A patch of short strands and loops, made largely of alanine, valine, proline and aromatic side chains, poses a problem of fit: a binder has to cover uneven nonpolar surface while accommodating the polar backbone that runs through it. The site here was such a patch on the yippee-like protein At3g55890 from Camellia sinensis. All structures and binding outcomes below came from a structure prediction model, and none was measured.

Target sequence: MWDGREMLYPDTLMVTFNQTTAAHFFLCCQCSTLLVLVKDLMHLIPDIMINAGIFQNVVNVDVAGEAHYRAEDANVVTDVNCKGCRKLLGWKFVFVPVQTKEVQTGRFLLHLKKLLRWDINDEPVENA

Starting binder sequence: SMEAFVDELRGQLSPEEMRQLDRAFDEVEEAERRHPGDLALISKALMQFVIVIFRLLGKHPGNEVLRRLLEAAQAAHTRVVQEKREQERRARQ

Structure prediction before any mutation:
């Protein structure tokens, strides 16, 4: 049964989630494209200047190809854009030489100010 | 060895690709030879070498020699980063 309270109808998203499980999502703040489940937030970066989360299982994004790979600290990263509106959301960790519980190859750093948190029983809350 | 893999790629890559690879590898060798204690400099050179190899693999996705070179370069970079962090940890004790 469809829940008419979702911000976007499932047919307009490239990837959808089971409506009977995880009630909380992060959406692109600009176009409301569904990006990742709240449960897939692995780590909040405490640095107020970064204001980002480390996520796994991010969907509906475009990951820039090898030509755009760059260094951040000891890691190789590349830009990640919203597939719906092209907004720059953060980066993907392409290679992490010294992996930790939080920072691992294949995970994503997304800027929290570029996300909206959506609770299935509540209206979206702006992340600022 | 990384040098052996770089030499084996000669003739498998375009002249421009080979020049990019040679230049990045030369920077690693120069950093290691002239500044052997500067782990930050060596790590930076290795990271750029890794990035160049990633780009070449994007153009040659089935090239086994490039894949093996990438693995070797990543391992070298990892070892240097680990050593640098260990030195920093000891300096704080």
């Amino acid at each position: 049964m469809w829940d008419g309270r979702e911000m976007l109808y499932p047919d307009t998203l490239m990837v959808t989630f089971n409506q009977t499980t995880a009630a909380h999502f992060f959406l692109c703040c600009q176009c409301s494209t569904l990006l990742v489940l709240v449960k897939d937030l692995m780590h909040l970066i405490p640095d107020i200047m970064i204001n980002a989360g480390i996520f796994q299982n991010v969907v509906n994004v475009d990951v820039a190809g090898e030509a755009h790979y760059r260094a951040e600290d000891a890691n190789v990263v590349t830009d990640v854009n919203c597939k719906g509106c092209r907004k720059l959301l953060g980066w993907k960790f392409v290679f992490v030489p010294v992996q930790t519980k939080e920072v691992q190859t294949g995970r994503f750093l997304l800027h929290l100010k570029k996300l909206l948190r959506w609770d299935i029983n509540d209206e979206p809350v702006e992340n600022a | 060895s990384m040098e052996a893999f770089v030499d084996e790629l000669r003739g498998q890559l375009s002249p421009e690709e080979m020049r990019q690879l040679d230049r990045a590898f030369d920077e690693v060798e120069e950093a290691e030879r002239r500044h052997p204690g500067d782990l930050a400099l060596i790590s930076k050179a290795l990271m750029q070498f890794v990035i160049v190899i990633f780009r070449l693999l994007g153009k040659h996705p089935g090239n086994e020699v490039l894949r093996r070179l990438l693995e070797a370069a990543q391992a070298a970079h990892t070892r240097v980063v680990q050593e640098k962090r260990e030195q920093e940890r000891r300096a704080r004790q």

The binder met the target with its third helix, through Met47, Ile51, Phe54 and Arg55, and its fourth, through Gln74, His77, Thr78, Val81 and Arg85. Each step made substitutions in the parent, meaning the best binder so far.

The first step put alanine in place of Ile51 and lysine in place of Arg55. Ile51 had rested on the target's Arg70 and Val76, while Arg55 had touched target Glu66 and Ala67 and hydrogen-bonded to the backbone of Glu66 and Tyr69. The pair was predicted to impair binding severely, and the parent was kept. No reliable bound arrangement emerged. Lost nonpolar bulk or lost hydrogen bonds could have been responsible.

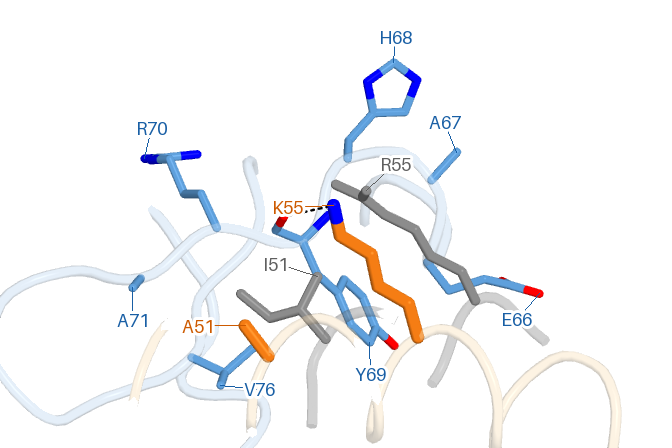
Alanine in place of Ile51 and lysine in place of Arg55 near target Glu66, Tyr69, Arg70 and Val76, with old side chains gray, new ones orange and target residues blue. These views use one predicted model apiece and draw its polar contacts as dashes; only those that persist from model to model count as bonds in the text.

Next came alanine in place of Gly58, which had only grazed the target's Glu66. The result was a large predicted loss, so glycine stayed. The added methyl group pressed against Glu66, suggesting that there was little room for a side chain here.

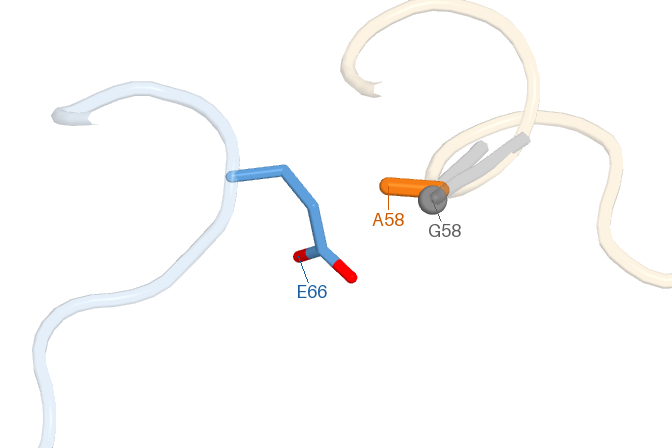
Alanine in place of Gly58, beside target Glu66.

The third step tried tyrosine in place of Arg55, the hydrogen-bond donor to the target backbone at Glu66 and Tyr69. Predicted affinity was much lower, and the substitution was dropped. Tyrosine touched only target Ala67 and made neither bond. Its rigid ring and single hydroxyl probably could not replace arginine's flexible reach and multiple donors.

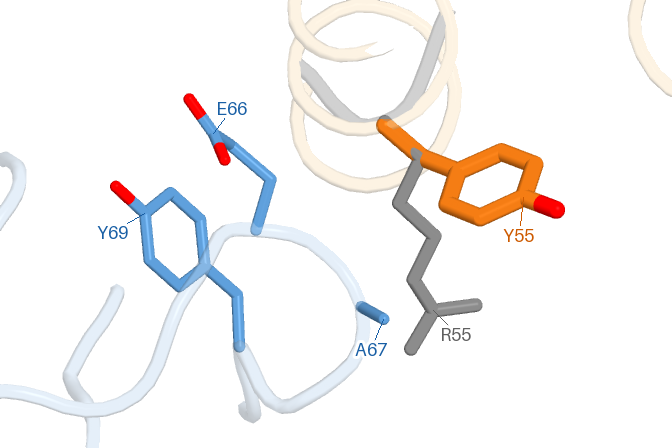
Tyrosine in place of Arg55, with target Glu66, Ala67 and Tyr69.

Isoleucine in place of Gln48 was then paired with aspartate in place of Ile51. Gln48 had brushed the target's Ala71, and Ile51 had covered its Arg70 and Val76. This was predicted to be very harmful and was discarded. The binder could not be placed with confidence. Burying a carboxylate against valine was a plausible cause, although the two substitutions were not separated.

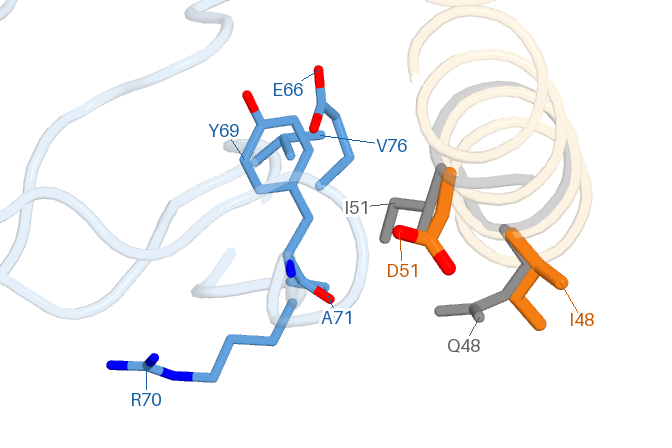
Isoleucine in place of Gln48 and aspartate in place of Ile51, laid onto the parent's pose near target Arg70, Ala71 and Val76.

The fifth step placed tyrosine in place of Ile51, again altering the contact with target Arg70 and Val76. A large predicted loss left the parent standing. With no trustworthy complex to inspect, the reason remained a guess: the ring may have been too large for the space.

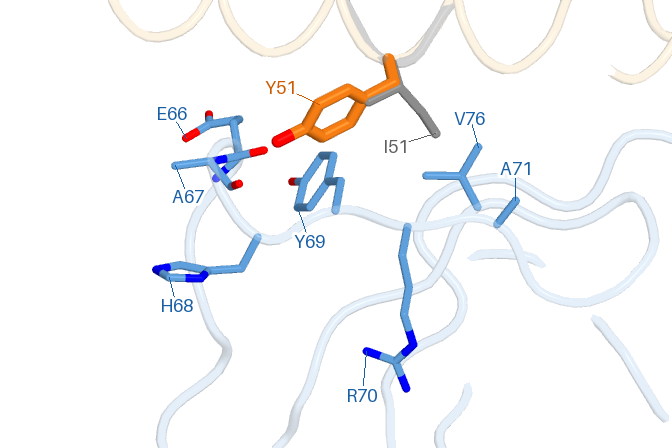
Tyrosine in place of Ile51, laid onto the parent's pose near target Tyr69, Arg70 and Val76.

On the fourth helix, tryptophan in place of His77 came with lysine in place of Arg85. His77 had hydrogen-bonded to the target's Ala74 backbone and touched its Phe95 and Pro97; Arg85 had lain against target Val98. The pair was predicted to be harmless but offered no gain, and was not kept. Tryptophan lost the bond but spread over target Ala74, Asn75, Val76, Phe95 and Pro97, while lysine still reached Val98. Broader packing may have offset the missing bond.

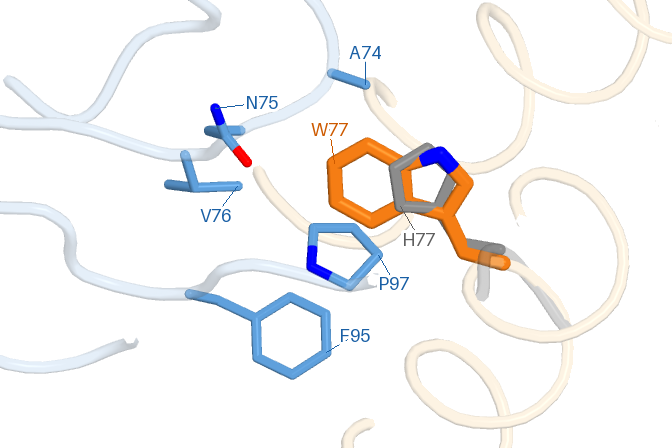
Tryptophan in place of His77, with target Ala74, Asn75, Val76, Phe95 and Pro97.

The seventh step combined lysine in place of Arg55 with phenylalanine in place of Val81. Arg55 had bonded to the target backbone, and Val81 had sat against target Ala74, Pro97 and Val98. Predicted affinity fell sharply, and neither was retained. Phenylalanine kept valine's partners, but lysine touched only target Ala67, and the bonds from binder positions 55 and 77 disappeared. Lysine may have been too short, or the new ring may have displaced His77.

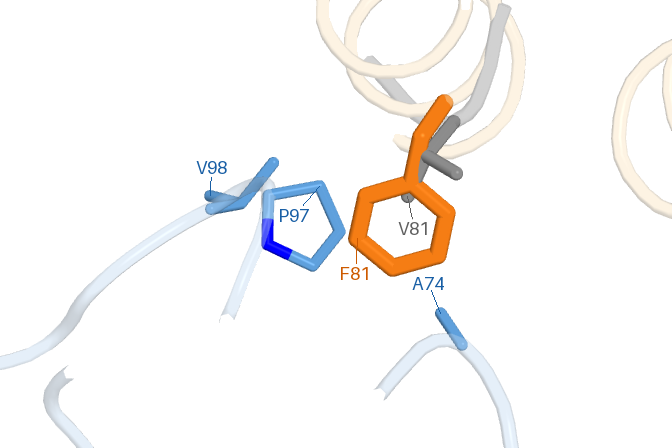
Phenylalanine in place of Val81, with target Ala74, Pro97 and Val98.

Methionine in place of Phe54 was tried alongside isoleucine in place of Leu56. Phe54 had nestled among the target's Tyr69, Val94 and Phe95, whereas Leu56 had no lasting target contact. The pair was predicted to improve binding, and this design became the parent. Methionine kept the same partners, Ile56 stayed off the interface, and binder Arg85 eased away from target Val98. A flexible side chain may have fitted better than a rigid ring, though position 56 could also have contributed.

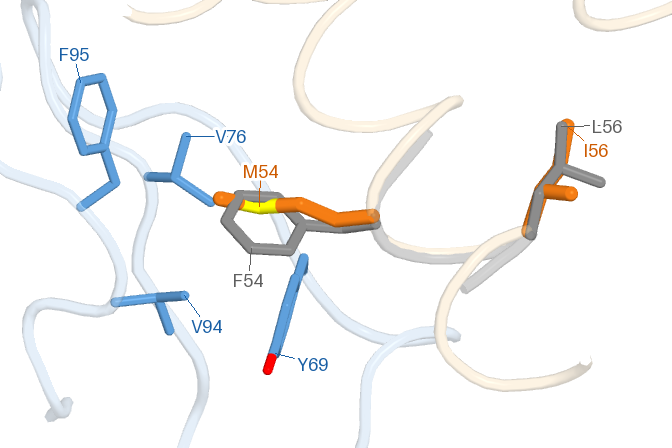
Methionine in place of Phe54 and isoleucine in place of Leu56, with target Tyr69, Val76, Val94 and Phe95.

The ninth step introduced serine in place of Thr78, which had leaned on target Pro97, and alanine in place of Arg85, which by then only skimmed target Asp73, Ala74 and Val98. Together they were predicted to impair binding greatly and were set aside. Serine added a hydrogen bond to the Pro97 backbone, but alanine made no steady contact and binder His77 lost its bond to Ala74. Trimming both side chains may have let the helix shift.

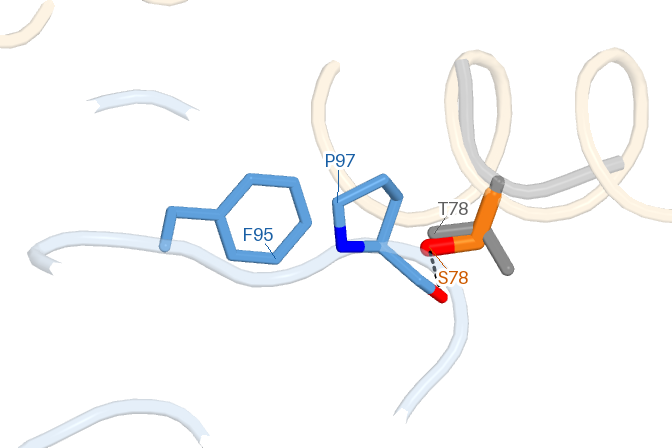
Serine in place of Thr78, with target Phe95 and Pro97.

Then came leucine in place of Ile51 and arginine in place of the binder's Gln74. The isoleucine had contacted target Arg70 and Val76, and the glutamine target Phe95. The predicted loss was large, so the parent remained. Both new residues kept those contacts and leucine added target Tyr69, but binder Met54 left target Val94 and Phe95 for Val76. Leucine's different branching may have disturbed its neighbor's packing.

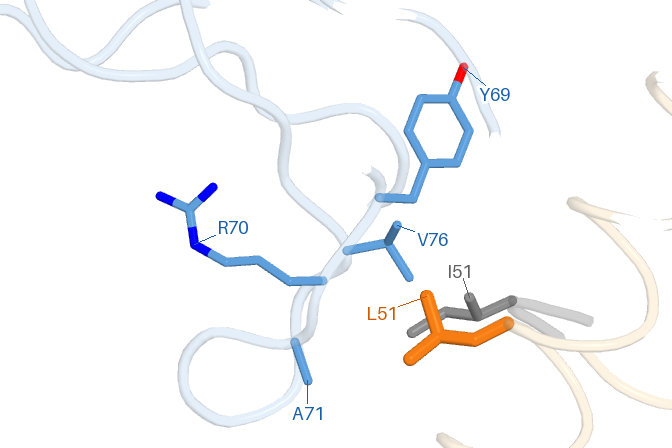
Leucine in place of Ile51, with target Tyr69, Arg70, Ala71 and Val76.

The eleventh step put glutamine in place of Met54, which had lain among target Tyr69, Val94 and Phe95. This was predicted to be very harmful, and methionine stayed. No dependable complex was obtained. Because the two residues are similar in size, the likely problem was a polar amide in nonpolar surroundings.

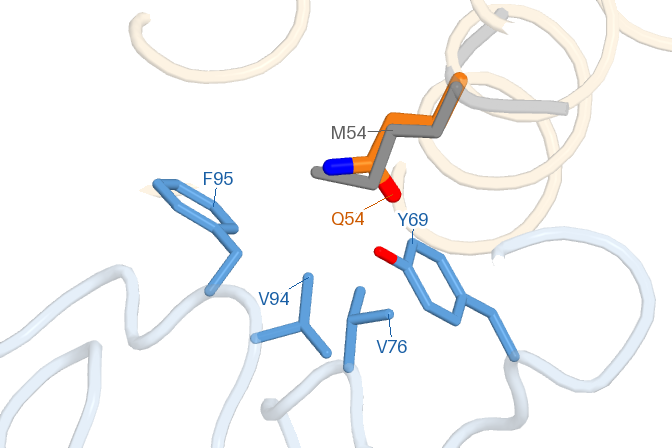
Glutamine in place of Met54, with target Tyr69, Val76, Val94 and Phe95.

Arginine in place of Gln74, the binder residue against target Phe95, was next tested alone. Predicted affinity was lower, and it was not adopted. Arginine still touched Phe95, so the contacts did not explain the result. The loss was milder than in the tenth step, suggesting that leucine had added harm there.

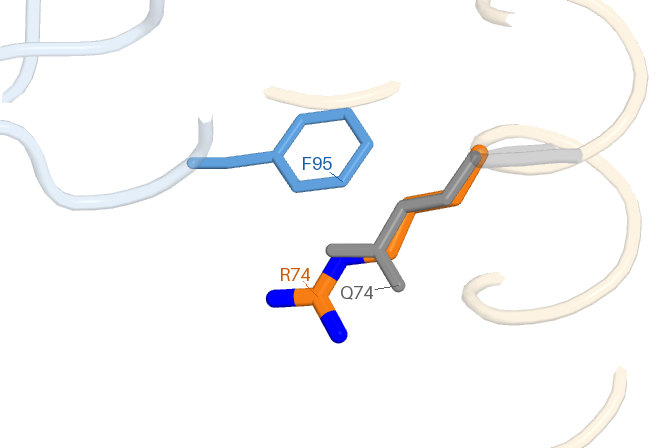
Arginine in place of Gln74, beside target Phe95.

The thirteenth step tried leucine in place of Val50, which had scarcely reached target Val76. Predicted binding was essentially unchanged, and valine was kept. Leucine reached target Phe95 while binder Met54 lost it, so one contact may simply have replaced another. Added contacts from binder Met47 and Arg85 brought no evident benefit.

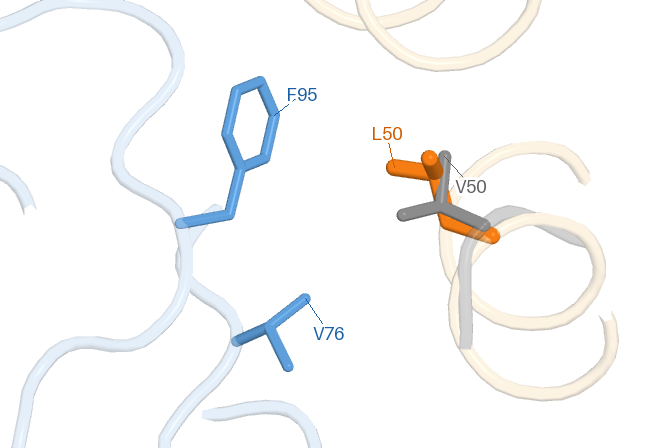
Leucine in place of Val50, with target Val76 and Phe95.

Lysine in place of Gln74 revisited the contact with target Phe95. It gave a predicted gain and entered the parent. Lysine touched the same ring, leaving the difference unexplained by contacts. Charge alone was an unlikely cause, given arginine's result; a slender, unbranched chain may have lain more comfortably against the ring.

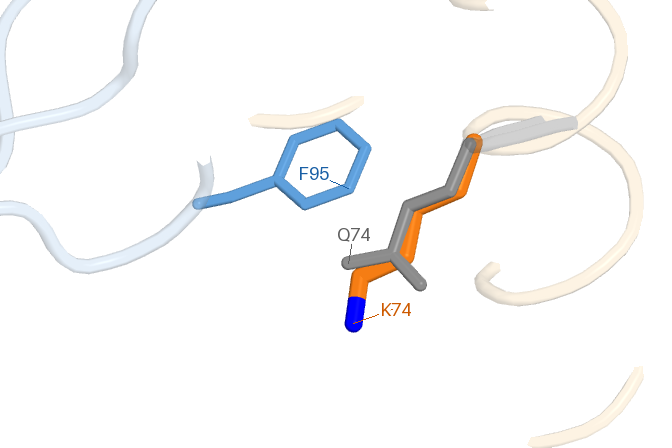
Lysine in place of Gln74, beside target Phe95.

The fifteenth step put valine in place of Met47, which had spanned the target's Ala71 and Ala74. This was predicted to be helpful and was carried forward. Valine touched only Ala71, but binder His77 now packed against Ala74, and binder Val81 against target Pro97. The smaller residue may have let the fourth helix settle closer.

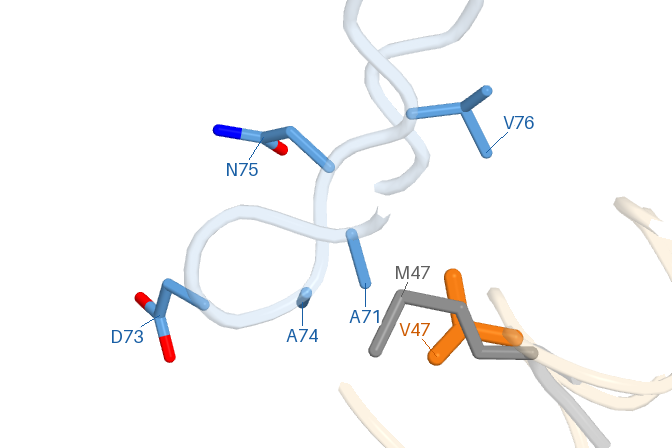
Valine in place of Met47, with target Ala71, Asp73, Ala74, Asn75 and Val76.

Valine in place of Thr78 altered a residue resting on target Pro97. Predicted affinity stayed about level, and threonine was retained. The similarly shaped valine made the same contact, suggesting that the hydroxyl mattered little.

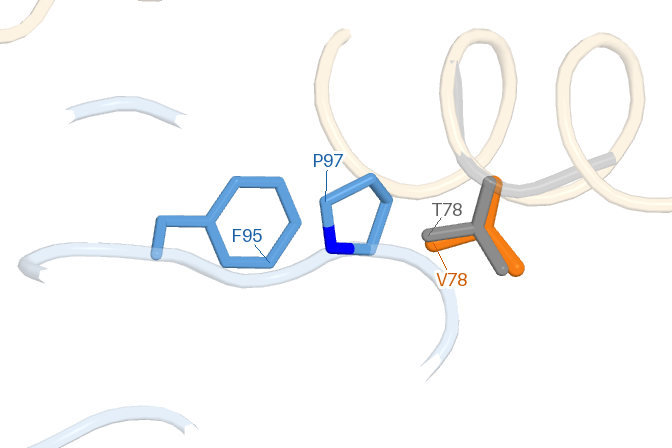
Valine in place of Thr78, with target Phe95 and Pro97.

The best design overall came from the fifteenth step and carried Val47, Met54, Ile56 and Lys74. Its interface was confidently modelled, and it was predicted to bind far better than the starting binder.

Final binder sequence: SMEAFVDELRGQLSPEEMRQLDRAFDEVEEAERRHPGDLALISKALVQFVIVIMRILGKHPGNEVLRRLLEAAKAAHTRVVQEKREQERRARQ

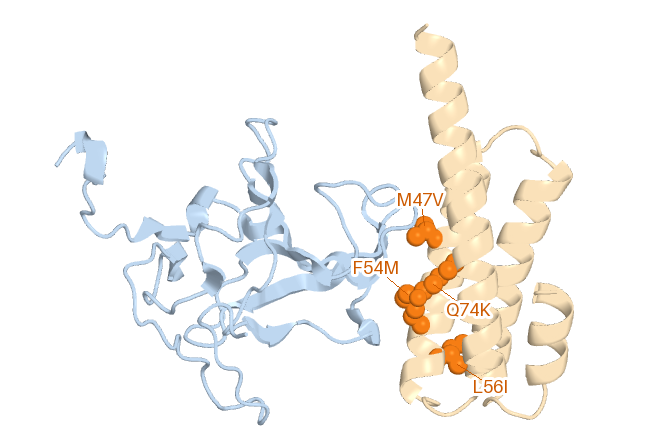
The whole final complex, with the target pale blue, the binder pale orange and the side chains that differ from the start as orange spheres.

On the binder's third helix, the predictions favored isoleucine at 51, fitted against target Tyr69, Arg70, Ala71 and Val76, and arginine at 55, bonding to the Tyr69 backbone. Every variant that replaced either was a large predicted loss. They also favored a nonpolar residue at 54 against target Tyr69 and Val94, with methionine preferred when accompanied by Ile56, as well as compact valine at 47 and glycine at 58.

On the fourth helix, they favored lysine at 74 against target Phe95, and at 77 either histidine bonding to the target's Ala74 backbone or, apparently, a broadly packing tryptophan. Threonine or valine at 78 covered target Pro97, while Val81 and Arg85 extended the contact to target Val98. The predictions argued against tyrosine at 51 or 55, a polar amide at 54, even a methyl group at 58, and arginine at 74. Extra contacts alone did not ensure a predicted gain, particularly when a neighbor lost its own.